# Edits to a minibinder against a Rhodococcus RES domain protein

The starting design was a 69-residue minibinder, modelled with two short strands and their neighbouring loops lying against a RES domain-containing protein from Rhodococcus. All structures and outcomes here came from computation, not from experiment.

Target sequence: MLPHPPAVDGLSHHGIRDNEYAIVPTTDILWRVHRTTSSHALAWNELRTYGPLLRFDPHPLPRGDHPGHGVWCGATDVHGALAEAFQATRTIDRVQEAPYLTGLHPARELRLLDVGGFGAGRWPTRVGGTFALDSAAHGITRRWARTIAAAHPGLDGLLYRGRFSGGPCAALFPRRPTPSPCGRPRRTRSRIPACNAVSPRPRRRSATPSPEVRRG

Starting binder: GLDEFLERLKSMSPEERNREFDKRQRKAKSLSEWPEVISRFGREAADPNEPFMLNLRDPEGPDKISLDQ

Computed backbone of the complex, before any changes:
């Protein structure tokens, strides 16, 4: 059974030790099933601000639209992304909502809190939780996600064990931006980089991928 | 082999790549086999200015595939 999280201040005091982070370099790919035609379709890099809906959604209650509290979810491999998207229904639906398998590089190195037990750190046990985060009820896991995001506003997100794949999945939080109620210069009308932690990476003028595709 | 297949994907349109992926999906016997070519291809061939995106639709195949049969 997963206990409720401590208060934000208590969790902040525990901190995050170096071996409790998982680092996702810009050379890695994060994968997700991206649905393009639903009434709630998002851009590939857009954080979902409507919630909470999913296990580690950091959105406050009540359920609804919460600007500044979005989430981007994906997996570290294709198998994980497909499992998380389809295995609950035991069916790959190839048509509904026009799904795409999408692969993205992190725009910069990501520092994720490992709550899945992939590394040497034992953060959940150390702070009064457990590694049952992968099986706990969504109400409790969402409460943990909200508290973590509030306690560690510089954290890029969580690395957790996928419910269906058992492999590494990431929930990326927005860094706590300073909300600006005053108008910004017009440069904000560019494409929305809703998830600052992911990007297709800038075009390289002459580069081919460093690794050879053929490694036979 | 797989490496040759990945090289051919580089020269294909997105629609052609989707069709080639669908052919391999139909032959996969487990979830882990189904996405193998995309995992390897996406890591090495992704355009840095565009995300890698593969349409999961297959107009010549079933709309739904049961997992874990």
């Amino acid at each position: 059974m997963l206990p409720h999280p401590p208060a934000v201040d208590g969790l902040s005091h525990h901190g995050i030790r170096d071996n409790e982070y998982a680092i996702v370099p810009t050379t890695d790919i994060l994968w997700r099933v991206h649905r393009t035609t639903s009434s709630h379709a998002l851009a590939w890099n857009e954080l979902r601000t409507y919630g909470p809906l999913l296990r580690f959604d950091p959105h406050p209650l009540p359920r609804g639209d919460h600007p500044g509290h979005g989430v981007w979810c994906g997996a570290t491999d294709v198998h994980g992304a497909l499992a998380e998207a389809f295995q609950a229904t035991r069916t790959i639906d190839r048509v509904q909502e026009a799904p795409y398998l999408t692969g993205l590089h992190p725009a910069r190195e990501l520092r994720l809190l490992d709550v899945g037990g992939f590394g040497a750190g034992r953060w959940p046990t150390r702070v009064g939780g457990t590694f049952a985060l992968d099986s706990a009820a969504h109400g409790i896991t969402r409460r943990w996600a909200r508290t973590i995001a509030a306690a560690h506003p510089g954290l890029d997100g969580l690395l957790y064990r996928g419910r269906f794949s058992g492999g590494p999945c990431a929930a990326l939080f927005p860094r706590r931006p300073t909300p600006s109620p005053c108008g910004r210069p017009r440069r904000t009308r560019s494409r929305i980089p809703a998830c600052n932690a992911v990007s297709p990476r800038p075009r390289r003028r002459s580069a081919t991928p460093s690794p050879e595709v053929r490694r036979g | 082999g797989l490496d040759e297949f990945l090289e051919r994907l580089k020269s294909m349109s997105p629609e052609e790549r989707n069709r080639e992926f669908d052919k391999r999906q139909r032959k996969a016997k487990s979830l882990s086999e189904w996405p193998e070519v995309i995992s390897r291809f996406g890591r090495e061939a992704a355009d840095p200015n565009e995300p890698f995106m593969l349409n999961l639709r297959d107009p010549e195949g079933p709309d739904k595939i049961s997992l874990d049969q």

The binder's first strand paired with a target strand through backbone hydrogen bonds, from F52 to target G103 and from L54 to target L101. Its second strand paired through I65 with target I92. In the loop between them, L56 packed against target F86, P99 and Y100, and D58 formed a salt bridge with target R94. Near the binder's C terminus, L67 lay against target F86, Q87, R90 and I92. Each mutant was compared with its parent, the best design up to that point.

Mutant 1. With I65K in place, the target was predicted to be engaged less well than by the parent. In the second strand, I65 had bonded to the backbone of target I92 and packed against target R94. The mutant could not be placed with confidence, so its contacts are unknown. Isoleucine is hydrophobic and favors strands, and a flexible, charged side chain probably suited this spot less well. The starting design remained the parent.

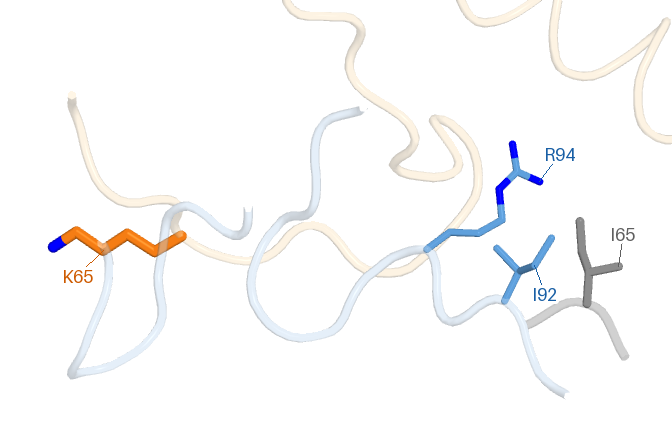
I65K beside target I92 and R94, with the old side chain in gray, the new one in orange and target residues in blue. Throughout, dashed lines are the polar contacts of just the one model drawn; some don't hold up in repeat predictions, and the text doesn't count them.

Mutant 2. N49L behaved in the model as roughly equivalent to the parent. The asparagine, in the loop before the first strand, had only grazed target P200, and leucine grazed target N196 and A197 instead. As the pose shifted, binder A46 gained packing on target H105 and binder P51 lost it on target L104. The leucine apparently found little surface to bury, and it was not kept.

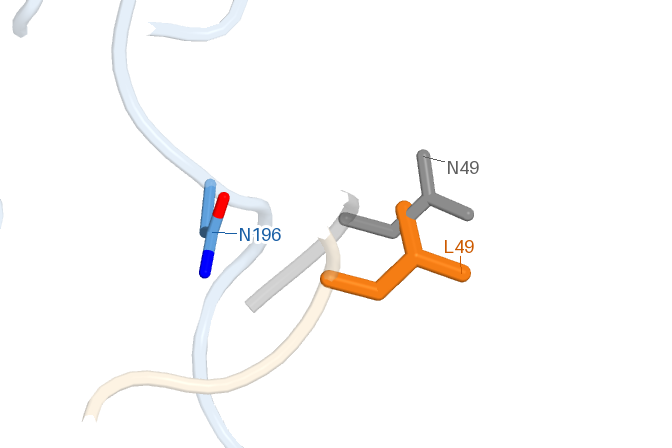
N49L with target N196.

Mutant 3. For N49D, predicted binding stayed about where it was. Aspartate brushed target P200 just as asparagine had, and its charge found no partner. The pose moved, and binder D58 stopped packing on target R94. Position 49 seemed too peripheral for this swap to matter, so the parent was unchanged.

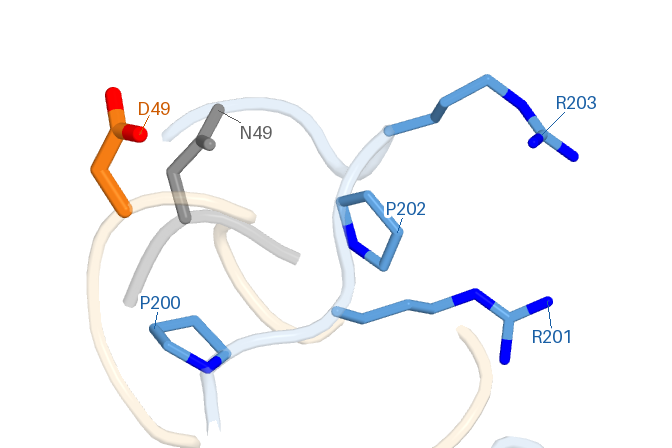
N49D near target P200, R201, P202 and R203.

Mutant 4. Given G42V, the mutant was expected to surpass the parent in binding. Glycine 42, in the binder's third helix, had hardly reached target I29 and W31, whereas valine packed against both. The pose shifted and binder D58 lost its packing on target R94, but filling the space beside a hydrophobic patch probably outweighed this. G42V was carried forward in the new parent.

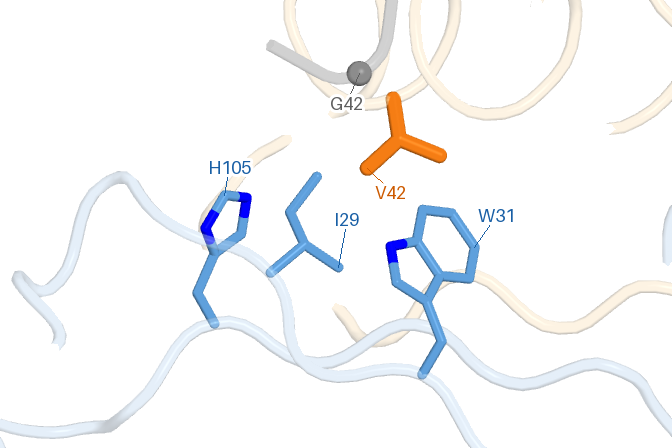
G42V with target I29, W31 and H105.

Mutant 5. With K27R and L56F in place, predicted binding was far poorer, and no reliable pose emerged. K27, in the second helix, had made no steady contact with the target. L56 had been surrounded by target F86, R94, P99 and Y100, with hydrogen bonds from its backbone to R94 and P99. An aromatic ring may have been too bulky there, although the edits were not tested separately. Neither was kept.

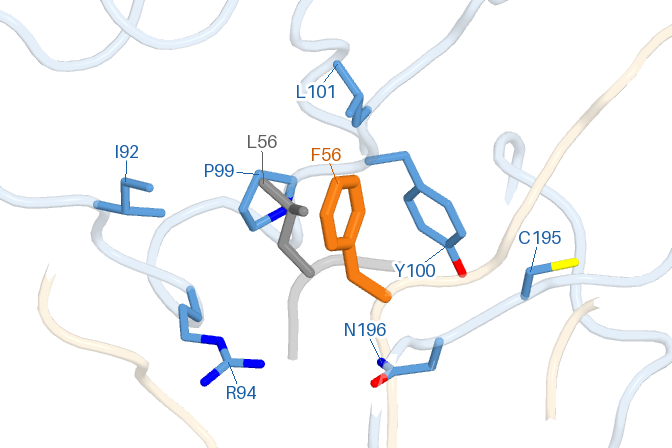
L56F among target I92, R94, P99, Y100 and L101.

Mutant 6. The mutant carrying L67M and Q69I was modelled as a weaker binder than the parent. Methionine retained the leucine's packing on target L82, A83, R90 and I92 and its backbone bond to R90, and also reached target F86. Terminal residue 69 went from no steady contact to a light touch on target Q87. The pose shifted, however, and binder I38 came off target V78. The local gains may have cost some fit along the third helix, and both edits were dropped.

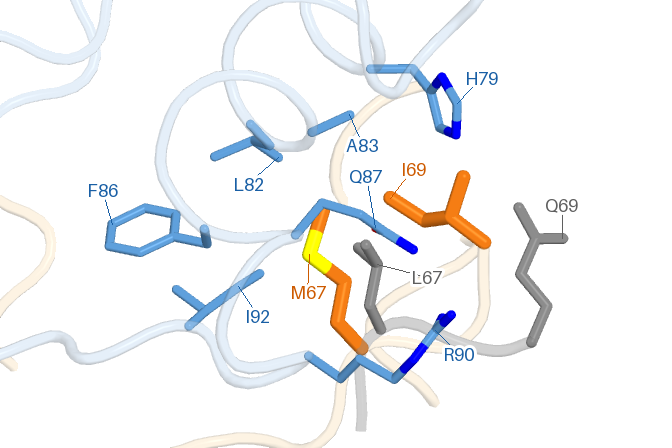
L67M and Q69I near target L82, A83, F86, Q87, R90 and I92.

Mutant 7. For S39A with E50M, predicted binding weakened. S39, in the third helix, had skimmed target W31 and V78, and alanine skimmed only W31. Loop residue E50 had been just within reach of target S190, while methionine made no steady contact. The pose shifted, and the backbone of binder P62 gained a hydrogen bond to target R94. These small changes do not explain the decline. The parent stood.

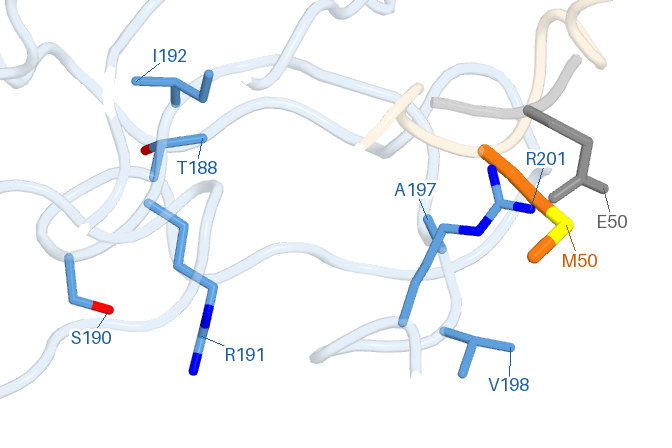
E50M near target T188, S190, R191 and I192.

Mutant 8. Given R57L, the mutant was expected to fall far short of the parent and could not be positioned reliably. R57, in the loop between the strands, had bonded to target R94 backbone to backbone. Leucine could in principle do the same, so that contact does not account for the loss. The arginine may have helped the loop hold its shape, and it was retained.

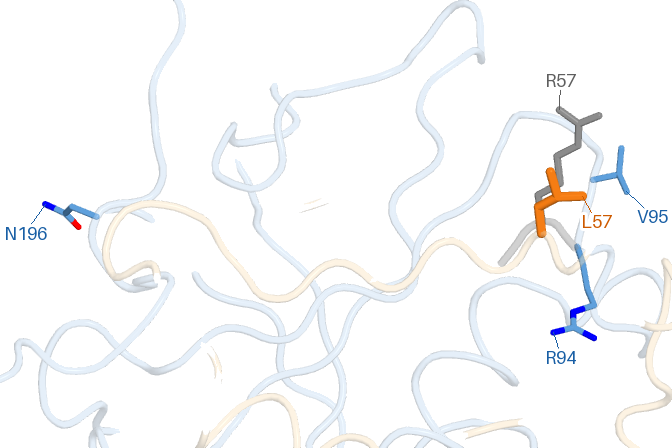
R57L with target R94, V95 and N196.

Mutant 9. With E50S and D58R in place, the target was predicted to be engaged far less well, and the pose was uncertain. In this parent, E50 and D58 had only lightly touched target S190 and R94, respectively. Reversing the charge at position 58 could have set up repulsion with R94, but the serine's share is unknown. Both edits were discarded.

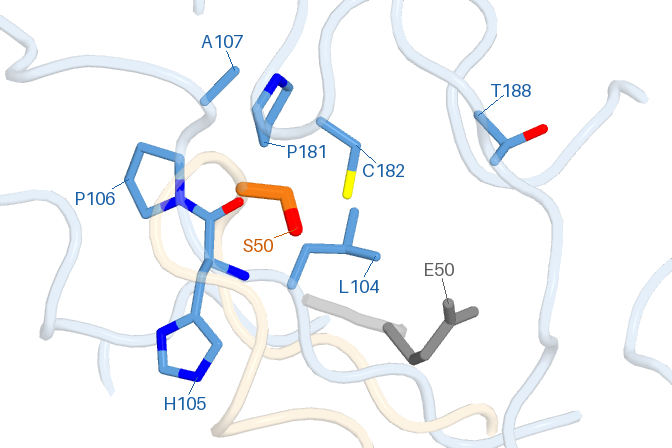
E50S with target L104, H105, P106 and T188.

Mutant 10. The mutant combining D22L and M53L behaved as a greatly improved binder in the model. Residue 22, in the second helix, exchanged a marginal contact with target R203 for one with target R94. In the first strand, M53 had packed on target W44, and leucine packed on target T102 instead. In the shifted pose, binder Q25 hydrogen-bonded to target R94, D58 packed on it again, and binder L54 packed on target L101, while binder P35 left target H79. Better seating of the strand and around R94 may explain the gain, though neither edit can be credited alone. Both joined G42V in the new parent.

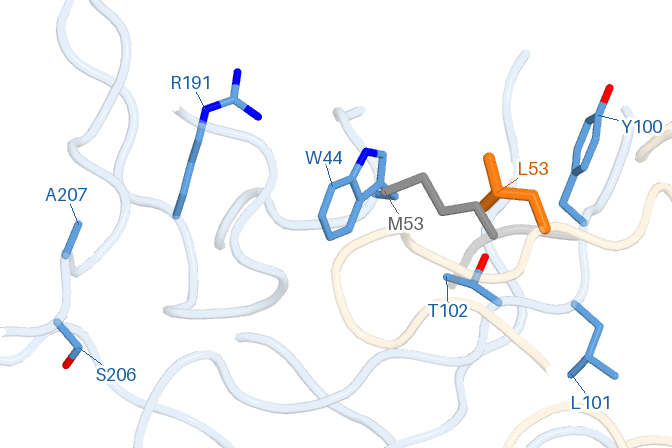
M53L with target W44, Y100, L101 and T102.

Mutant 11. For L54Q, predicted binding dropped sharply, leaving no trustworthy pose. Binder L54 had both paired with the backbone of target L101 and packed against that residue. Glutamine could still offer the backbone bond, but its polar amide was probably a poor match for the hydrophobic contact. The leucine stayed.

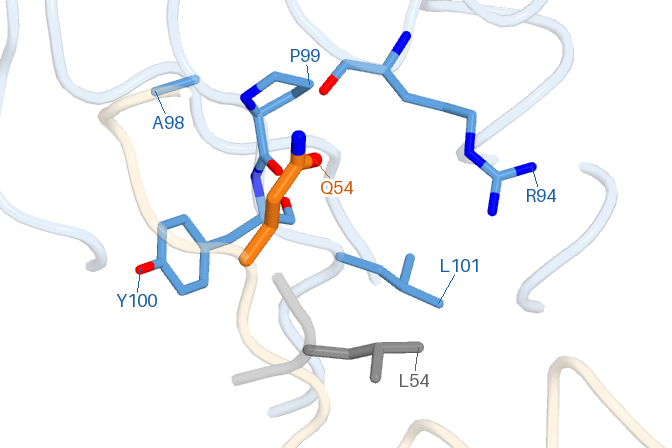
L54Q near target P99, Y100 and L101.

Mutant 12. Given N49V and N55I, the mutant was expected to bind less well than the parent. N49 had by now packed on target N196, whereas valine only brushed target P200. In the first strand, isoleucine kept the packing of N55 on target Y100 but lost the hydrogen bond to it. The earlier tolerance at position 49 points toward that bond as the cause, though those mutants had a different parent. Neither edit was adopted.

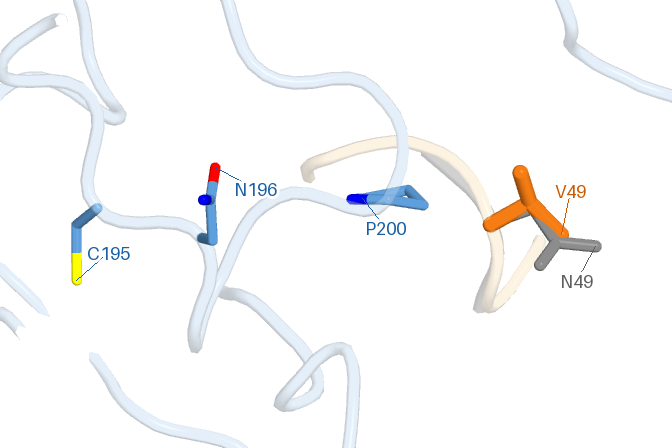
N49V with target C195, N196 and P200.

Mutant 13. With L54V in place, computed binding was weaker than the parent's. The backbone bond to target L101 survived, but the packing against it disappeared. Valine is hydrophobic and suits strands, yet was probably too short to reach as leucine had. It was not carried forward.

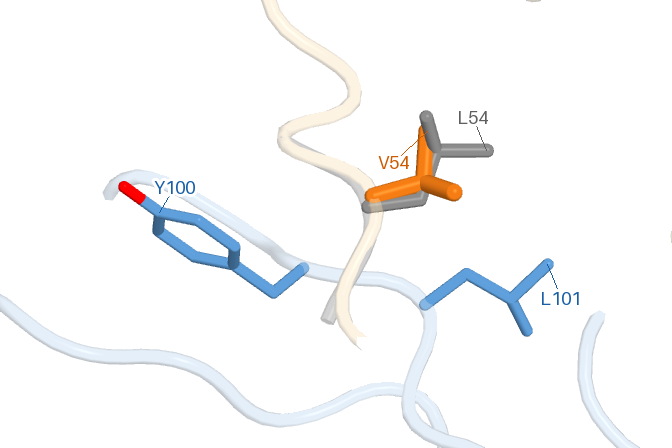
L54V beside target Y100 and L101.

Mutant 14. I65E was modelled as a poorer binder than the parent. Glutamate preserved the backbone bond to target I92 but gave up the packing on it, and formed a salt bridge with target R94. Binder D58 lost its own salt bridge to that arginine, and both D58 and L56 stopped packing on it. The new ion pair therefore seemed merely to replace an existing one, at the expense of hydrophobic contact. I65 was retained.

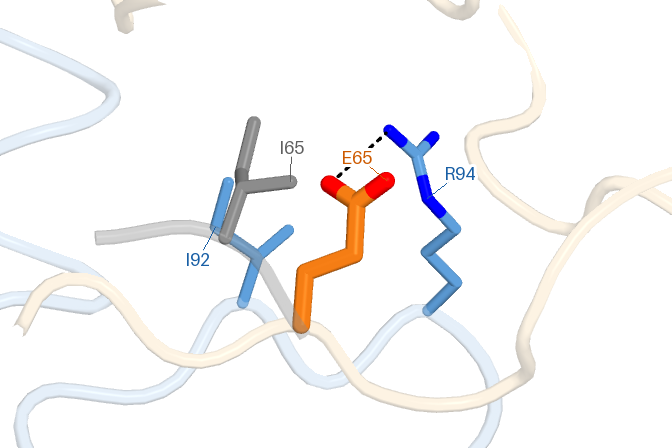
I65E with target I92 and R94.

Mutant 15. For L53Y with L54W, predicted binding declined. Tyrosine kept the packing on target T102, added packing on target W44 and Y100, and hydrogen-bonded to W44. Tryptophan preserved both the backbone bond and the packing with target L101, and binder W34 gained contact with target L82. The contacts do not explain the result, although adjacent large rings might have strained the strand. The parent was unchanged.

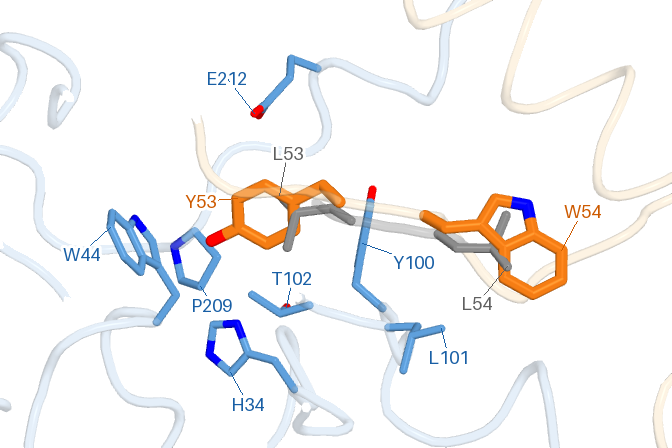
L53Y and L54W with target H34, W44, Y100, L101 and T102.

Mutant 16. Given L54P, the mutant was expected to bind far more weakly, and its placement was unreliable. Proline lacks the backbone amide hydrogen and distorts strands, so it probably disrupted the pairing that leucine had made with target L101, along with the packing. The edit was dropped.

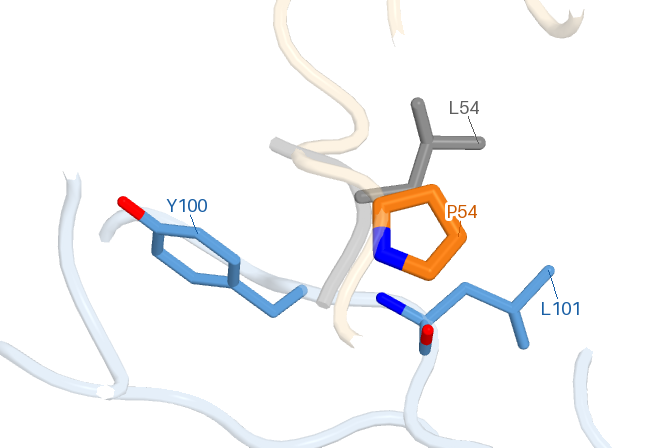
L54P beside target Y100 and L101.

Mutant 17. With R57K and I65K in place, the target was predicted to be engaged far less well than by the parent. R57 had lightly touched target R94, V95 and P99, and lysine no longer reached V95. K65 kept the backbone bond to target I92 but lost the packing. Target R94 lost its packing with binder L56 and its salt bridge with binder D58, while binder W34 and P35 gained contact with target L82 and H79, respectively. I65K had been unfavorable alone and likely contributed, but R57K may have added to the loss. Neither was kept.

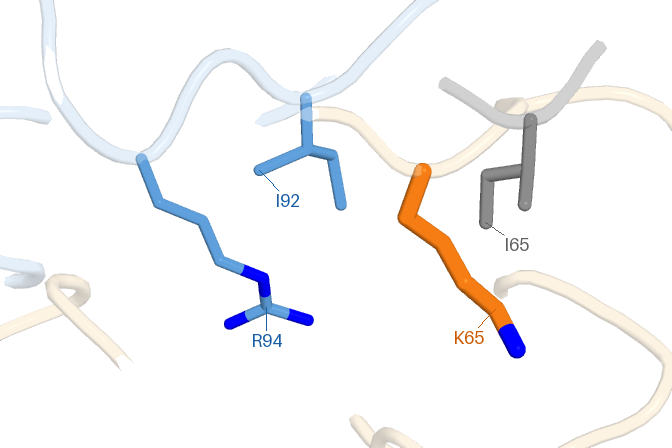
I65K with target I92 and R94.

The best design overall was mutant 10, carrying D22L, G42V and M53L. It was predicted to bind far better than the starting design, and its interface was modelled with confidence.

Final binder: GLDEFLERLKSMSPEERNREFLKRQRKAKSLSEWPEVISRFVREAADPNEPFLLNLRDPEGPDKISLDQ

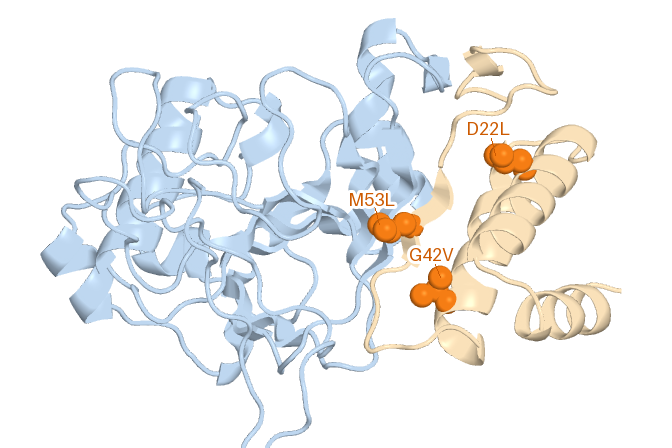
The final complex, with the target in pale blue, the binder in pale orange and the side chains that differ from the start as orange spheres.

The predictions favored a binder that paired backbones with target L101 and G103 through L54 and F52, and with target I92 through I65, backed by hydrophobic packing. Leucine was the best residue tried at binder position 54, and isoleucine at 65. Binder L56 and L67 covered the surface around target F86, and V42 filled the space beside target I29 and W31. Leucines at 22 and 53 were favored as a pair. The best design's polar contacts included binder Q25 and D58 with target R94, N55 with target Y100, and D68 with target R90, while position 49 tolerated leucine or aspartate in the starting design.

The predictions argued against a polar residue, a shorter side chain or proline at binder position 54, either charge at 65, and leucine in place of R57. Aromatic rings at 53, 54 or 56, a positive charge at 58 and loss of the hydrogen bond at 55 also looked unfavorable, though these were seen only in combined edits.